The target was a cupin from Chloropicon, with the sequence: MPPLEKQTFGQGDVKDFPKAQVVTNIHSNFRISKLTVQPGWKWSECIKPLAGTDSCQVAHCGVVTEGSMCVKMEDGTEQTFNAGDSFYIPPGHDGWVVGDTPMVGYEFATRSENVWNTDKKE

The starting binder was a nanobody (VHH), numbered sequentially along its chain: EVQLVESGGGLVQAGESLRLSCAASGSTDLFFLMGWYRQPPGKQREGVAAILLLYGEYYAESVKGRFAISKANAKNTVYLQMNSLRPEDTAVYYCKVRKGGVDYWGQGTQVTVSS

Backbone model:
Amino acid sequence: MPPLEKQTFGQGDVKDFPKAQVVTNIHSNFRISKLTVQPGWKWSECIKPLAGTDSCQVAHCGVVTEGSMCVKMEDGTEQTFNAGDSFYIPPGHDGWVVGDTPMVGYEFATRSENVWNTDKKE
Amino acid sequence: EVQLVESGGGLVQAGESLRLSCAASGSTDLFFLMGWYRQPPGKQREGVAAILLLYGEYYAESVKGRFAISKANAKNTVYLQMNSLRPEDTAVYYCKVRKGGVDYWGQGTQVTVSS
């Protein structure tokens, strides 16, 4: 069995991006990430040119603790997630911070989740 | 343009370790994906491990706990640490990166694990 563990996010694996910071802690098979995303961030503007896909193809599961994020699915379905909300966001979406307040959220994943759907179709 | 050179493959005994390296040339920019794929004999190429920008590290279930992907930003190099190797890990291992929406592949390095 894995041991009892604690890791403070301030000492996790920090990645800085335009208008976003992601700090990731690993516990056994689980990845827990703290996201701080600034006003003006939008996946289709900030990440899409690097991803090479029409929309985000990574599934997300987590909670919002501050601010708000709007998500739009490829089928046109939209949802705004506010502080206190939990979420599951399937592949095939765009997302952006709502308003002038940064969004802070925590995402949870297993490390063996299938990410290979981000590969380009051949 | 990104050119990739893999190294570190070879013949090892079951239970031993290898470390693969993939050096990227030309650019120090952020890569959306840095990953390792493998093609076992007579099988389709399959994903092994990847680092995605903003999304972290991912592993195939068959290598979880035994393999670890990492990067050295100053050297534009991606590593795959392969511990507790098994004969079924025998494959040609390929490095892939995605930069600016475009995928770049290495030529592959052979890993052979004997019992």

All structures described here, and every gain, loss or neutral result, were computed rather than measured.

## Step 1: positions 32 and 103

According to the prediction, p.Phe32Tyr/p.Asp103Asn made the binder worse at holding the target, so the starting design remained the current lead. In CDR1, Phe32 had rested against the target's helical residues Ile47, Leu50 and Ala51, while Asp103 in CDR3 only grazed target Lys120. The variant could not be placed reliably, and neither mutation could be blamed alone.

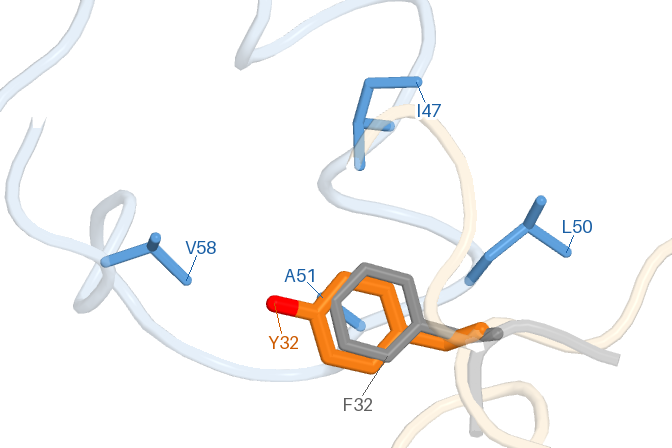
Binder p.Phe32Tyr, with the old side chain gray, the new one orange, and target Ile47, Leu50, Ala51 and Val58 blue. These views use one predicted model apiece and draw its polar contacts as dashes; some don't hold up in repeat predictions, and the text doesn't count them.

## Step 2: positions 33, 58 and 98

The computed verdict on p.Leu33Ile/p.Tyr58Trp/p.Arg98Ser was detrimental, and it was discarded. Binder Leu33 had been peripheral, but Tyr58 had hydrogen-bonded to target Arg31, and Arg98 to the target backbone at Ala51 and Thr118. No dependable complex emerged, although a short serine would plausibly struggle to bridge those two sites.

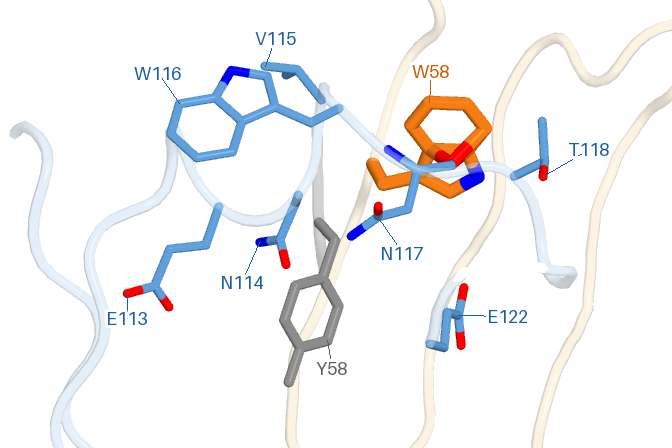
Binder p.Tyr58Trp beside target Glu113, Val115 and Trp116.

## Step 3: positions 32, 33 and 56

The binding prediction for p.Phe32Tyr/p.Leu33Met/p.Gly56Ile was a gain, and the variant became the current lead. Binder Tyr32 kept the helix contacts, Met33 found no stable partner, and Ile56 in CDR2 met target Val58, a hydrophobic contact that glycine had lacked and that may have helped.

The binder also shifted. Its Leu30 reached target Phe17 and Leu50, its Leu54 exchanged target Ile47 for Lys15, and its Tyr55 left target Val58 and His60.

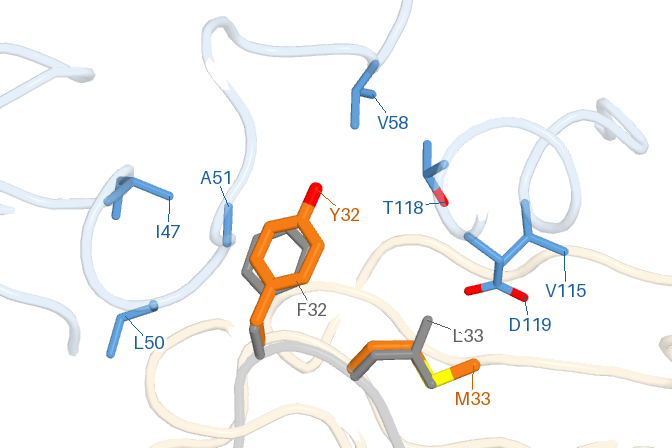
Binder p.Phe32Tyr/p.Leu33Met with target Ile47, Leu50, Ala51 and Thr118.

## Step 4: positions 56, 58 and 98

With p.Ile56Ala/p.Tyr58Glu/p.Arg98Val, the binder was predicted to hold the target far less well, and the current lead stood. Three contacts were at stake: Ile56 against target Val58, Tyr58 along target Ser112, Asn114 and Val115, and the hydrogen bonds from Arg98 to the target backbone. Smaller side chains may have eroded them, but the variant's placement was uncertain.

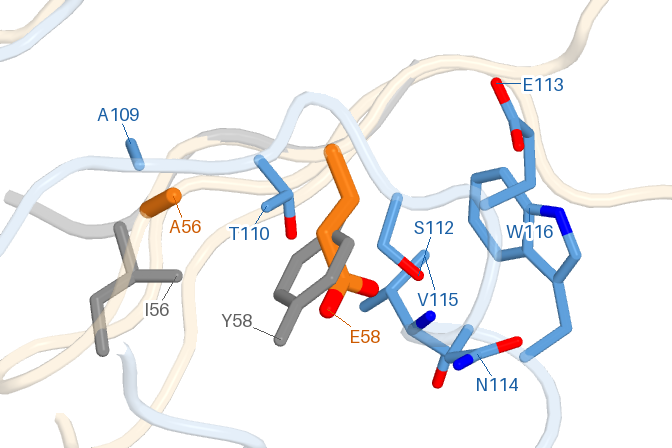
Binder p.Ile56Ala/p.Tyr58Glu, overlaid on the earlier pose near target Ser112, Asn114 and Val115.

## Step 5: positions 56 and 57

The p.Ile56Thr/p.Glu57Ile variant was computed to be strongly detrimental and was dropped. Binder Glu57 had formed salt bridges with target Arg31 and Arg111, which isoleucine cannot do, and threonine brought a hydroxyl to the position facing hydrophobic target Val58. Without a trustworthy structure, both explanations remained inferences.

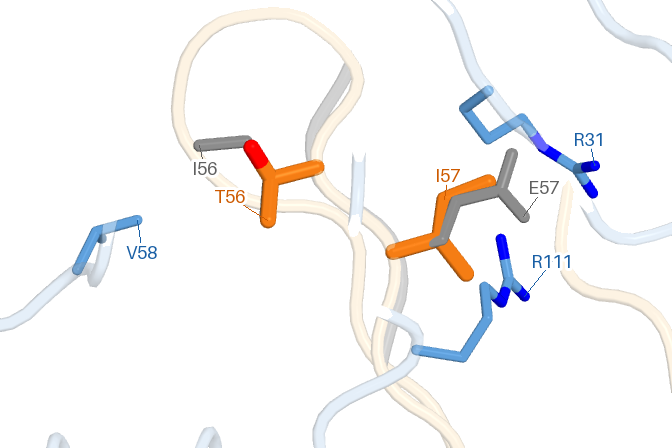
Binder p.Ile56Thr/p.Glu57Ile, overlaid on the earlier pose near target Arg31, Val58 and Arg111.

## Step 6: position 55

For p.Tyr55Val, the prediction was a large loss of binding, so tyrosine stayed. This CDR2 residue had lain across the target's strand residues Phe17, Val22 and Ser33 and hydrogen-bonded to target Glu107. Although the variant had no clear binding mode, the single mutation showed that the position mattered, probably because valine lacks the ring's reach and flat surface.

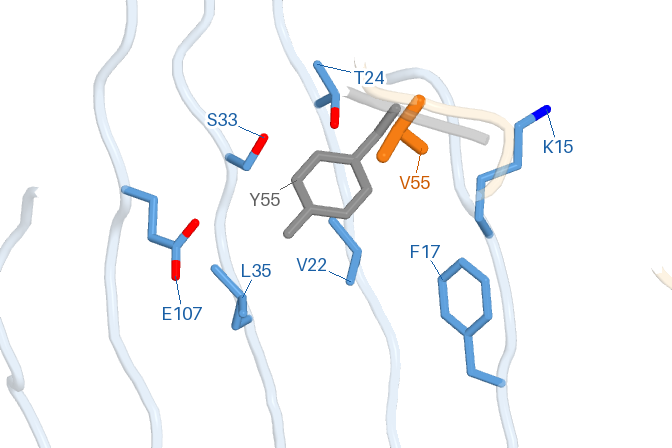
Binder p.Tyr55Val among target Phe17, Val22, Ser33 and Glu107.

## Step 7: positions 54 and 103

According to the prediction, p.Leu54Gly/p.Asp103Asn improved the binder's hold, and both mutations were carried forward. Leu54 had leaned on target Lys15 and Phe17, whereas glycine merely brushed Lys15. Asp103 had sat near the like-charged target Asp119, whereas neutral asparagine lightly touched target Glu122.

Binder Gly100 gained a backbone hydrogen bond with target Leu50, and binder Tyr55 lost its bond to target Glu107. Reduced repulsion or a freer CDR2 might explain the gain, though p.Asp103Asn had also accompanied the loss in step 1.

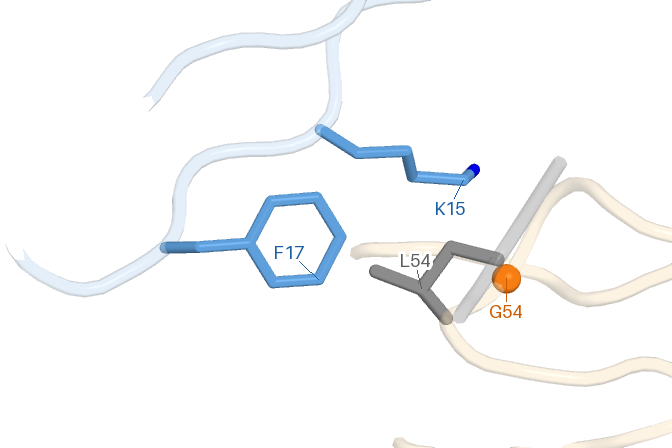
Binder p.Leu54Gly beside target Lys15 and Phe17.

## Step 8: positions 30, 50 and 53

Modelling judged p.Leu30Met/p.Ala50Leu/p.Leu53Tyr highly detrimental, and it was set aside. All three original residues had touched target aromatics: Leu30 and Leu53 at Phe17, and Ala50 at Trp116. Longer or bulkier replacements may have crowded these rings, although no reliable pose was available to show it.

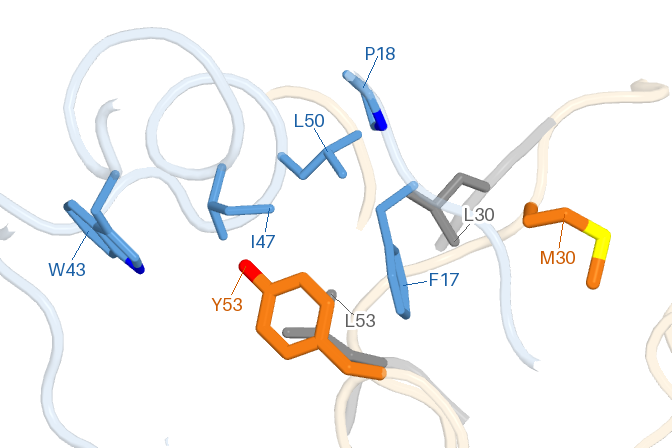
Binder p.Leu30Met/p.Leu53Tyr, overlaid on the earlier pose near target Phe17, Ile47 and Leu50.

## Step 9: positions 30, 54 and 101

The computed binding call for p.Leu30Thr/p.Gly54Tyr/p.Gly101Asn was a large loss, leaving the current lead unchanged. Binder Leu30 had contacted target Phe17 and Leu50, and Gly101 had shared a backbone hydrogen bond with that same leucine. The complex was unresolved, but lost hydrophobic surface and stiffer, bulkier loops were both plausible causes.

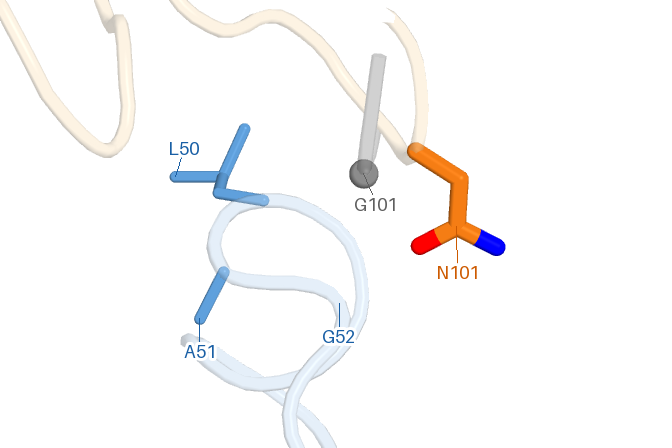
Binder p.Gly101Asn, overlaid on the earlier pose near target Leu50, Ala51 and Gly52.

## Step 10: positions 32, 53 and 58

The mutations p.Tyr32Ile/p.Leu53Phe/p.Tyr58Ala made the predicted hold much weaker and were not kept. They removed the binder's rings from target Leu50 and Ala51 (Tyr32) and from target Asn114 and Trp116 (Tyr58), while enlarging the residue against target Phe17. Either gaps or crowding could have prevented the variant from settling into a convincing pose.

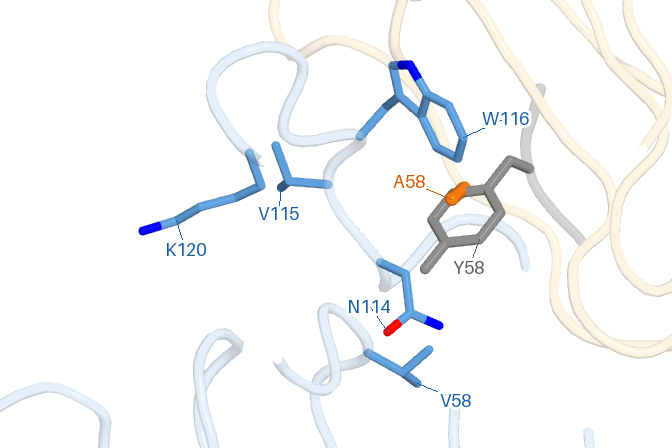
Binder p.Tyr58Ala beside target Asn114, Val115 and Trp116.

## Step 11: position 52

The computed verdict on p.Leu52Ile was inconsequential, and the current lead kept leucine. Both isomers only skimmed target Val58, so moving the branch point of this CDR2 side chain apparently changed little.

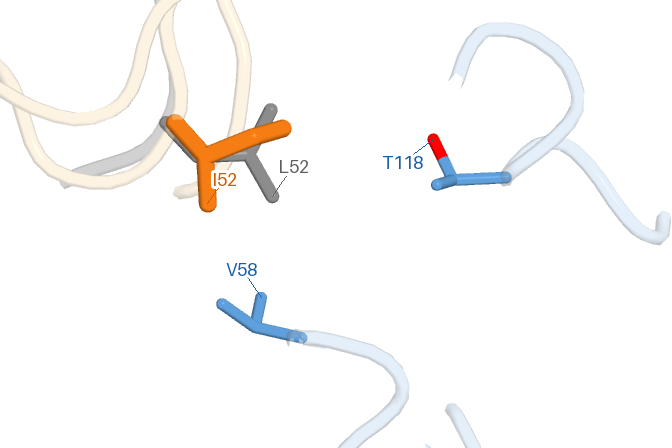
Binder p.Leu52Ile near target Val58 and Thr118.

## Step 12: positions 58 and 100

For p.Tyr58Gln/p.Gly100Lys, the binding prediction was a gain, giving a new current lead. Gln58 kept tyrosine's contact with target Trp116 but not with Asn114, suggesting that a ring was dispensable here. Lys100 preserved the bond to target Leu50, which involved only backbone atoms.

Binder Met33 and Tyr55 gained contacts with target Trp116 and Phe17 respectively. Binder Asn103 formed a hydrogen bond to target Glu122, while binder Asn73 lost one to target Asp13. Neither mutation could be credited alone.

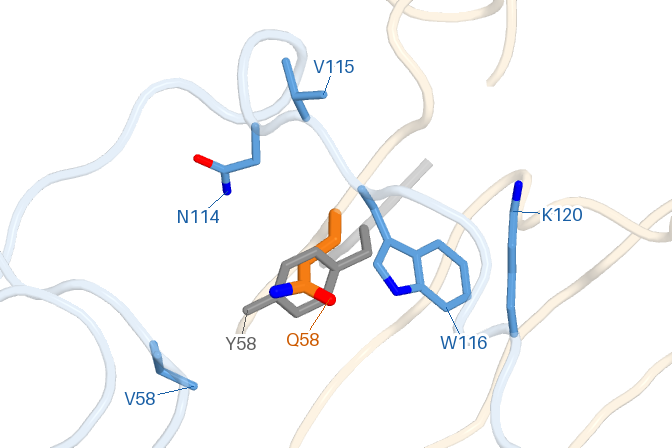
Binder p.Tyr58Gln beside target Asn114, Val115 and Trp116.

## Step 13: positions 50, 55 and 100

According to the prediction, p.Ala50Phe/p.Tyr55Ser/p.Lys100Ala left the binder far worse at holding the target, and it was rejected. No credible complex formed, but two mutations echoed earlier losses: enlarging Ala50 against target Trp116, and shortening Tyr55, which had covered target Phe17, Val22, Arg31 and Ser33. Alanine could in principle have kept the backbone bond made by Lys100.

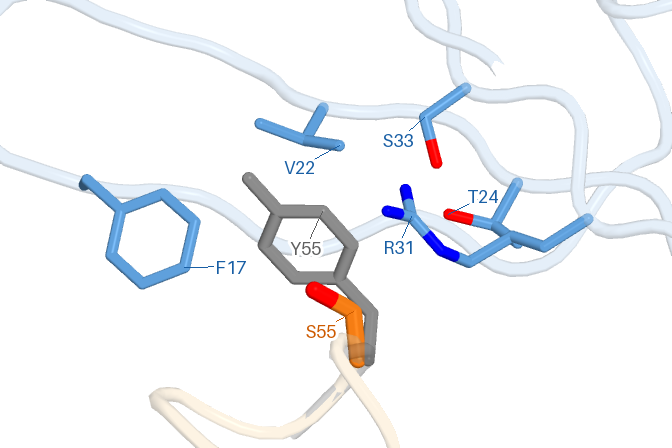
Binder p.Tyr55Ser, overlaid on the earlier pose near target Phe17, Val22, Arg31 and Ser33.

## Step 14: positions 32, 33 and 100

The p.Tyr32Asp/p.Met33Tyr/p.Lys100Val variant was modelled as severely detrimental and went no further. Aspartate put a charge where Tyr32 had met nonpolar target Leu50 and Ala51, and a rigid ring replaced the flexible Met33 beside target Trp116. Branched valine might also have strained the backbone bond to target Leu50. The pose was too uncertain to separate these possible causes.

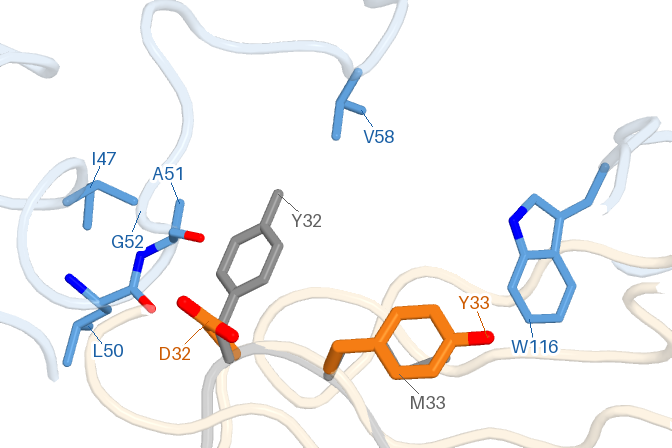
Binder p.Tyr32Asp/p.Met33Tyr, overlaid on the earlier pose near target Leu50, Ala51 and Trp116.

## Step 15: position 98

The computed call for p.Arg98Ile was a gain in binding, and it joined the current lead. Arginine's hydrogen bond to the backbone of target Ala51 gave way to glancing contacts with target Leu50 and Ala51. Binder Tyr32 regained target Ile47, while binder Asn103 lost its bond to target Glu122.

A compact nonpolar residue may have let the binder settle better against the helix. Serine and valine here had accompanied losses, but only alongside other mutations.

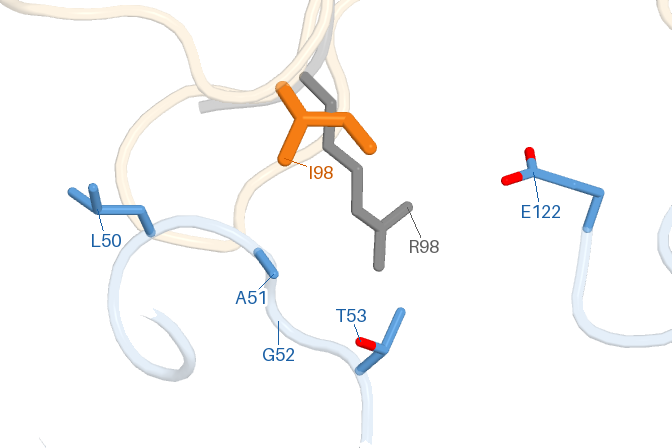
Binder p.Arg98Ile near target Leu50, Ala51 and Gly52.

## Step 16: positions 32, 59 and 98

With p.Tyr32Trp/p.Tyr59Thr/p.Ile98Leu, the predicted hold was far poorer, and the current lead was retained. Binder Tyr59 had rested against target Arg111 and Ser112 while pairing its backbone with target Asn114 and Trp116. Threonine may have disturbed that pairing, or Trp32 and Leu98 may have fitted the target helix poorly; the variant's position could not be established.

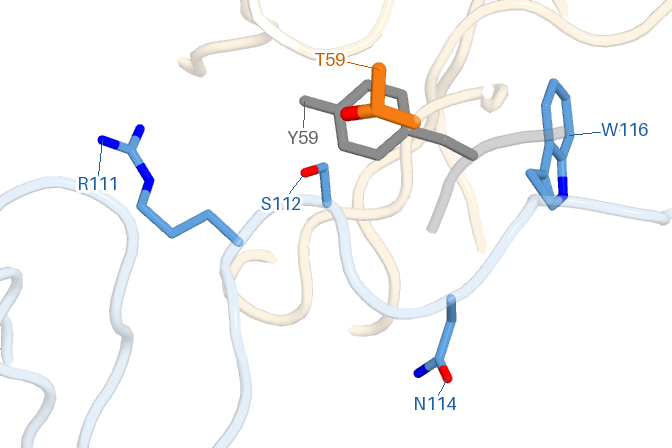
Binder p.Tyr59Thr with target Arg111, Ser112, Asn114 and Trp116.

## Step 17: positions 31, 52 and 99

The computed verdict on p.Phe31Ile/p.Leu52Ile/p.Lys99Arg was beneficial, and all three mutations were kept. Binder position 31 still had no steady partner and position 99 still only grazed target Leu50, but Ile52 now sat against target Val58. Binder Leu30 and Glu57 lost packing contacts with target Phe17 and Arg111 respectively. Since p.Leu52Ile alone had been neutral in step 11, the contacts did not fully explain the gain.

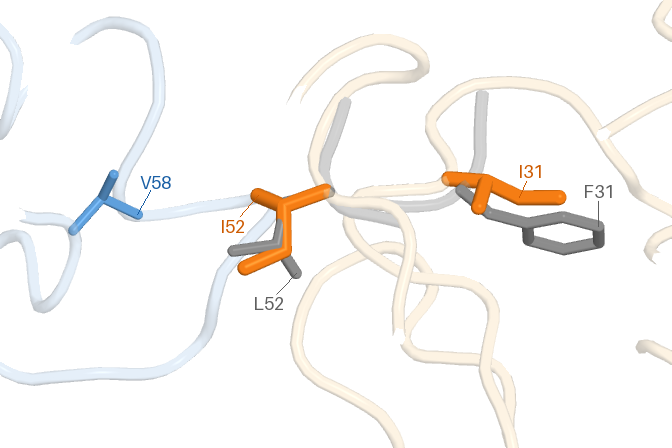
Binder p.Phe31Ile/p.Leu52Ile with target Val58.

## The final design and the target's preferences

The design from step 17 was the best overall, with a confidently modelled interface and far better predicted binding than the start. Its sequence was: EVQLVESGGGLVQAGESLRLSCAASGSTDLIYMMGWYRQPPGKQREGVAAIILGYIEQYAESVKGRFAISKANAKNTVYLQMNSLRPEDTAVYYCKVIRKGVNYWGQGTQVTVSS

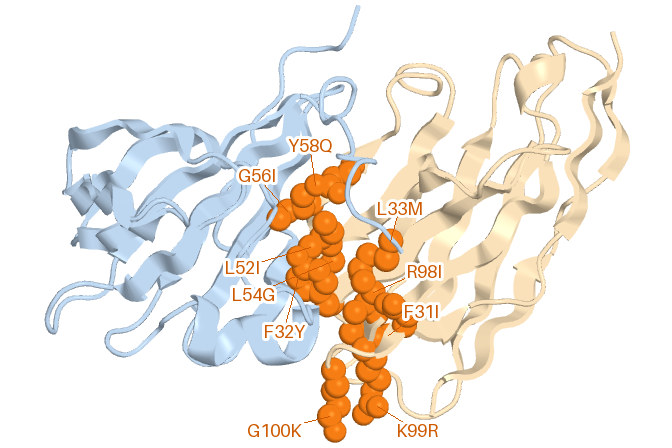
The final complex, with the target pale blue, the binder pale orange and side chains that differ from the start as orange spheres.

The predictions favored nonpolar or aromatic cover for three parts of the target. Binder Leu30 and Tyr32 covered the helix around Leu50, binder Leu53 and Tyr55 the strand surface around Phe17 and Val22, and binder Ile52 and Ile56 the loop residue Val58. Single mutations gave the clearest evidence, favoring tyrosine over valine at position 55 and isoleucine over arginine at position 98.

Target Trp116 was best accommodated by a small Ala50, together with binder Met33, Tyr37 and Gln58. The favored polar contacts were a salt bridge from acidic binder Glu57 to target Arg111, and backbone hydrogen bonds from binder Tyr59 to target Asn114 and Trp116 and from binder Gly101 to target Pro49 and Leu50.

The predictions argued most directly against shortening Tyr55. On the weaker evidence of combined mutations, they also disfavored bulk at binder positions 50 and 53, a charge at 32, loss of the acid at 57, and replacement of Tyr59 or Gly101.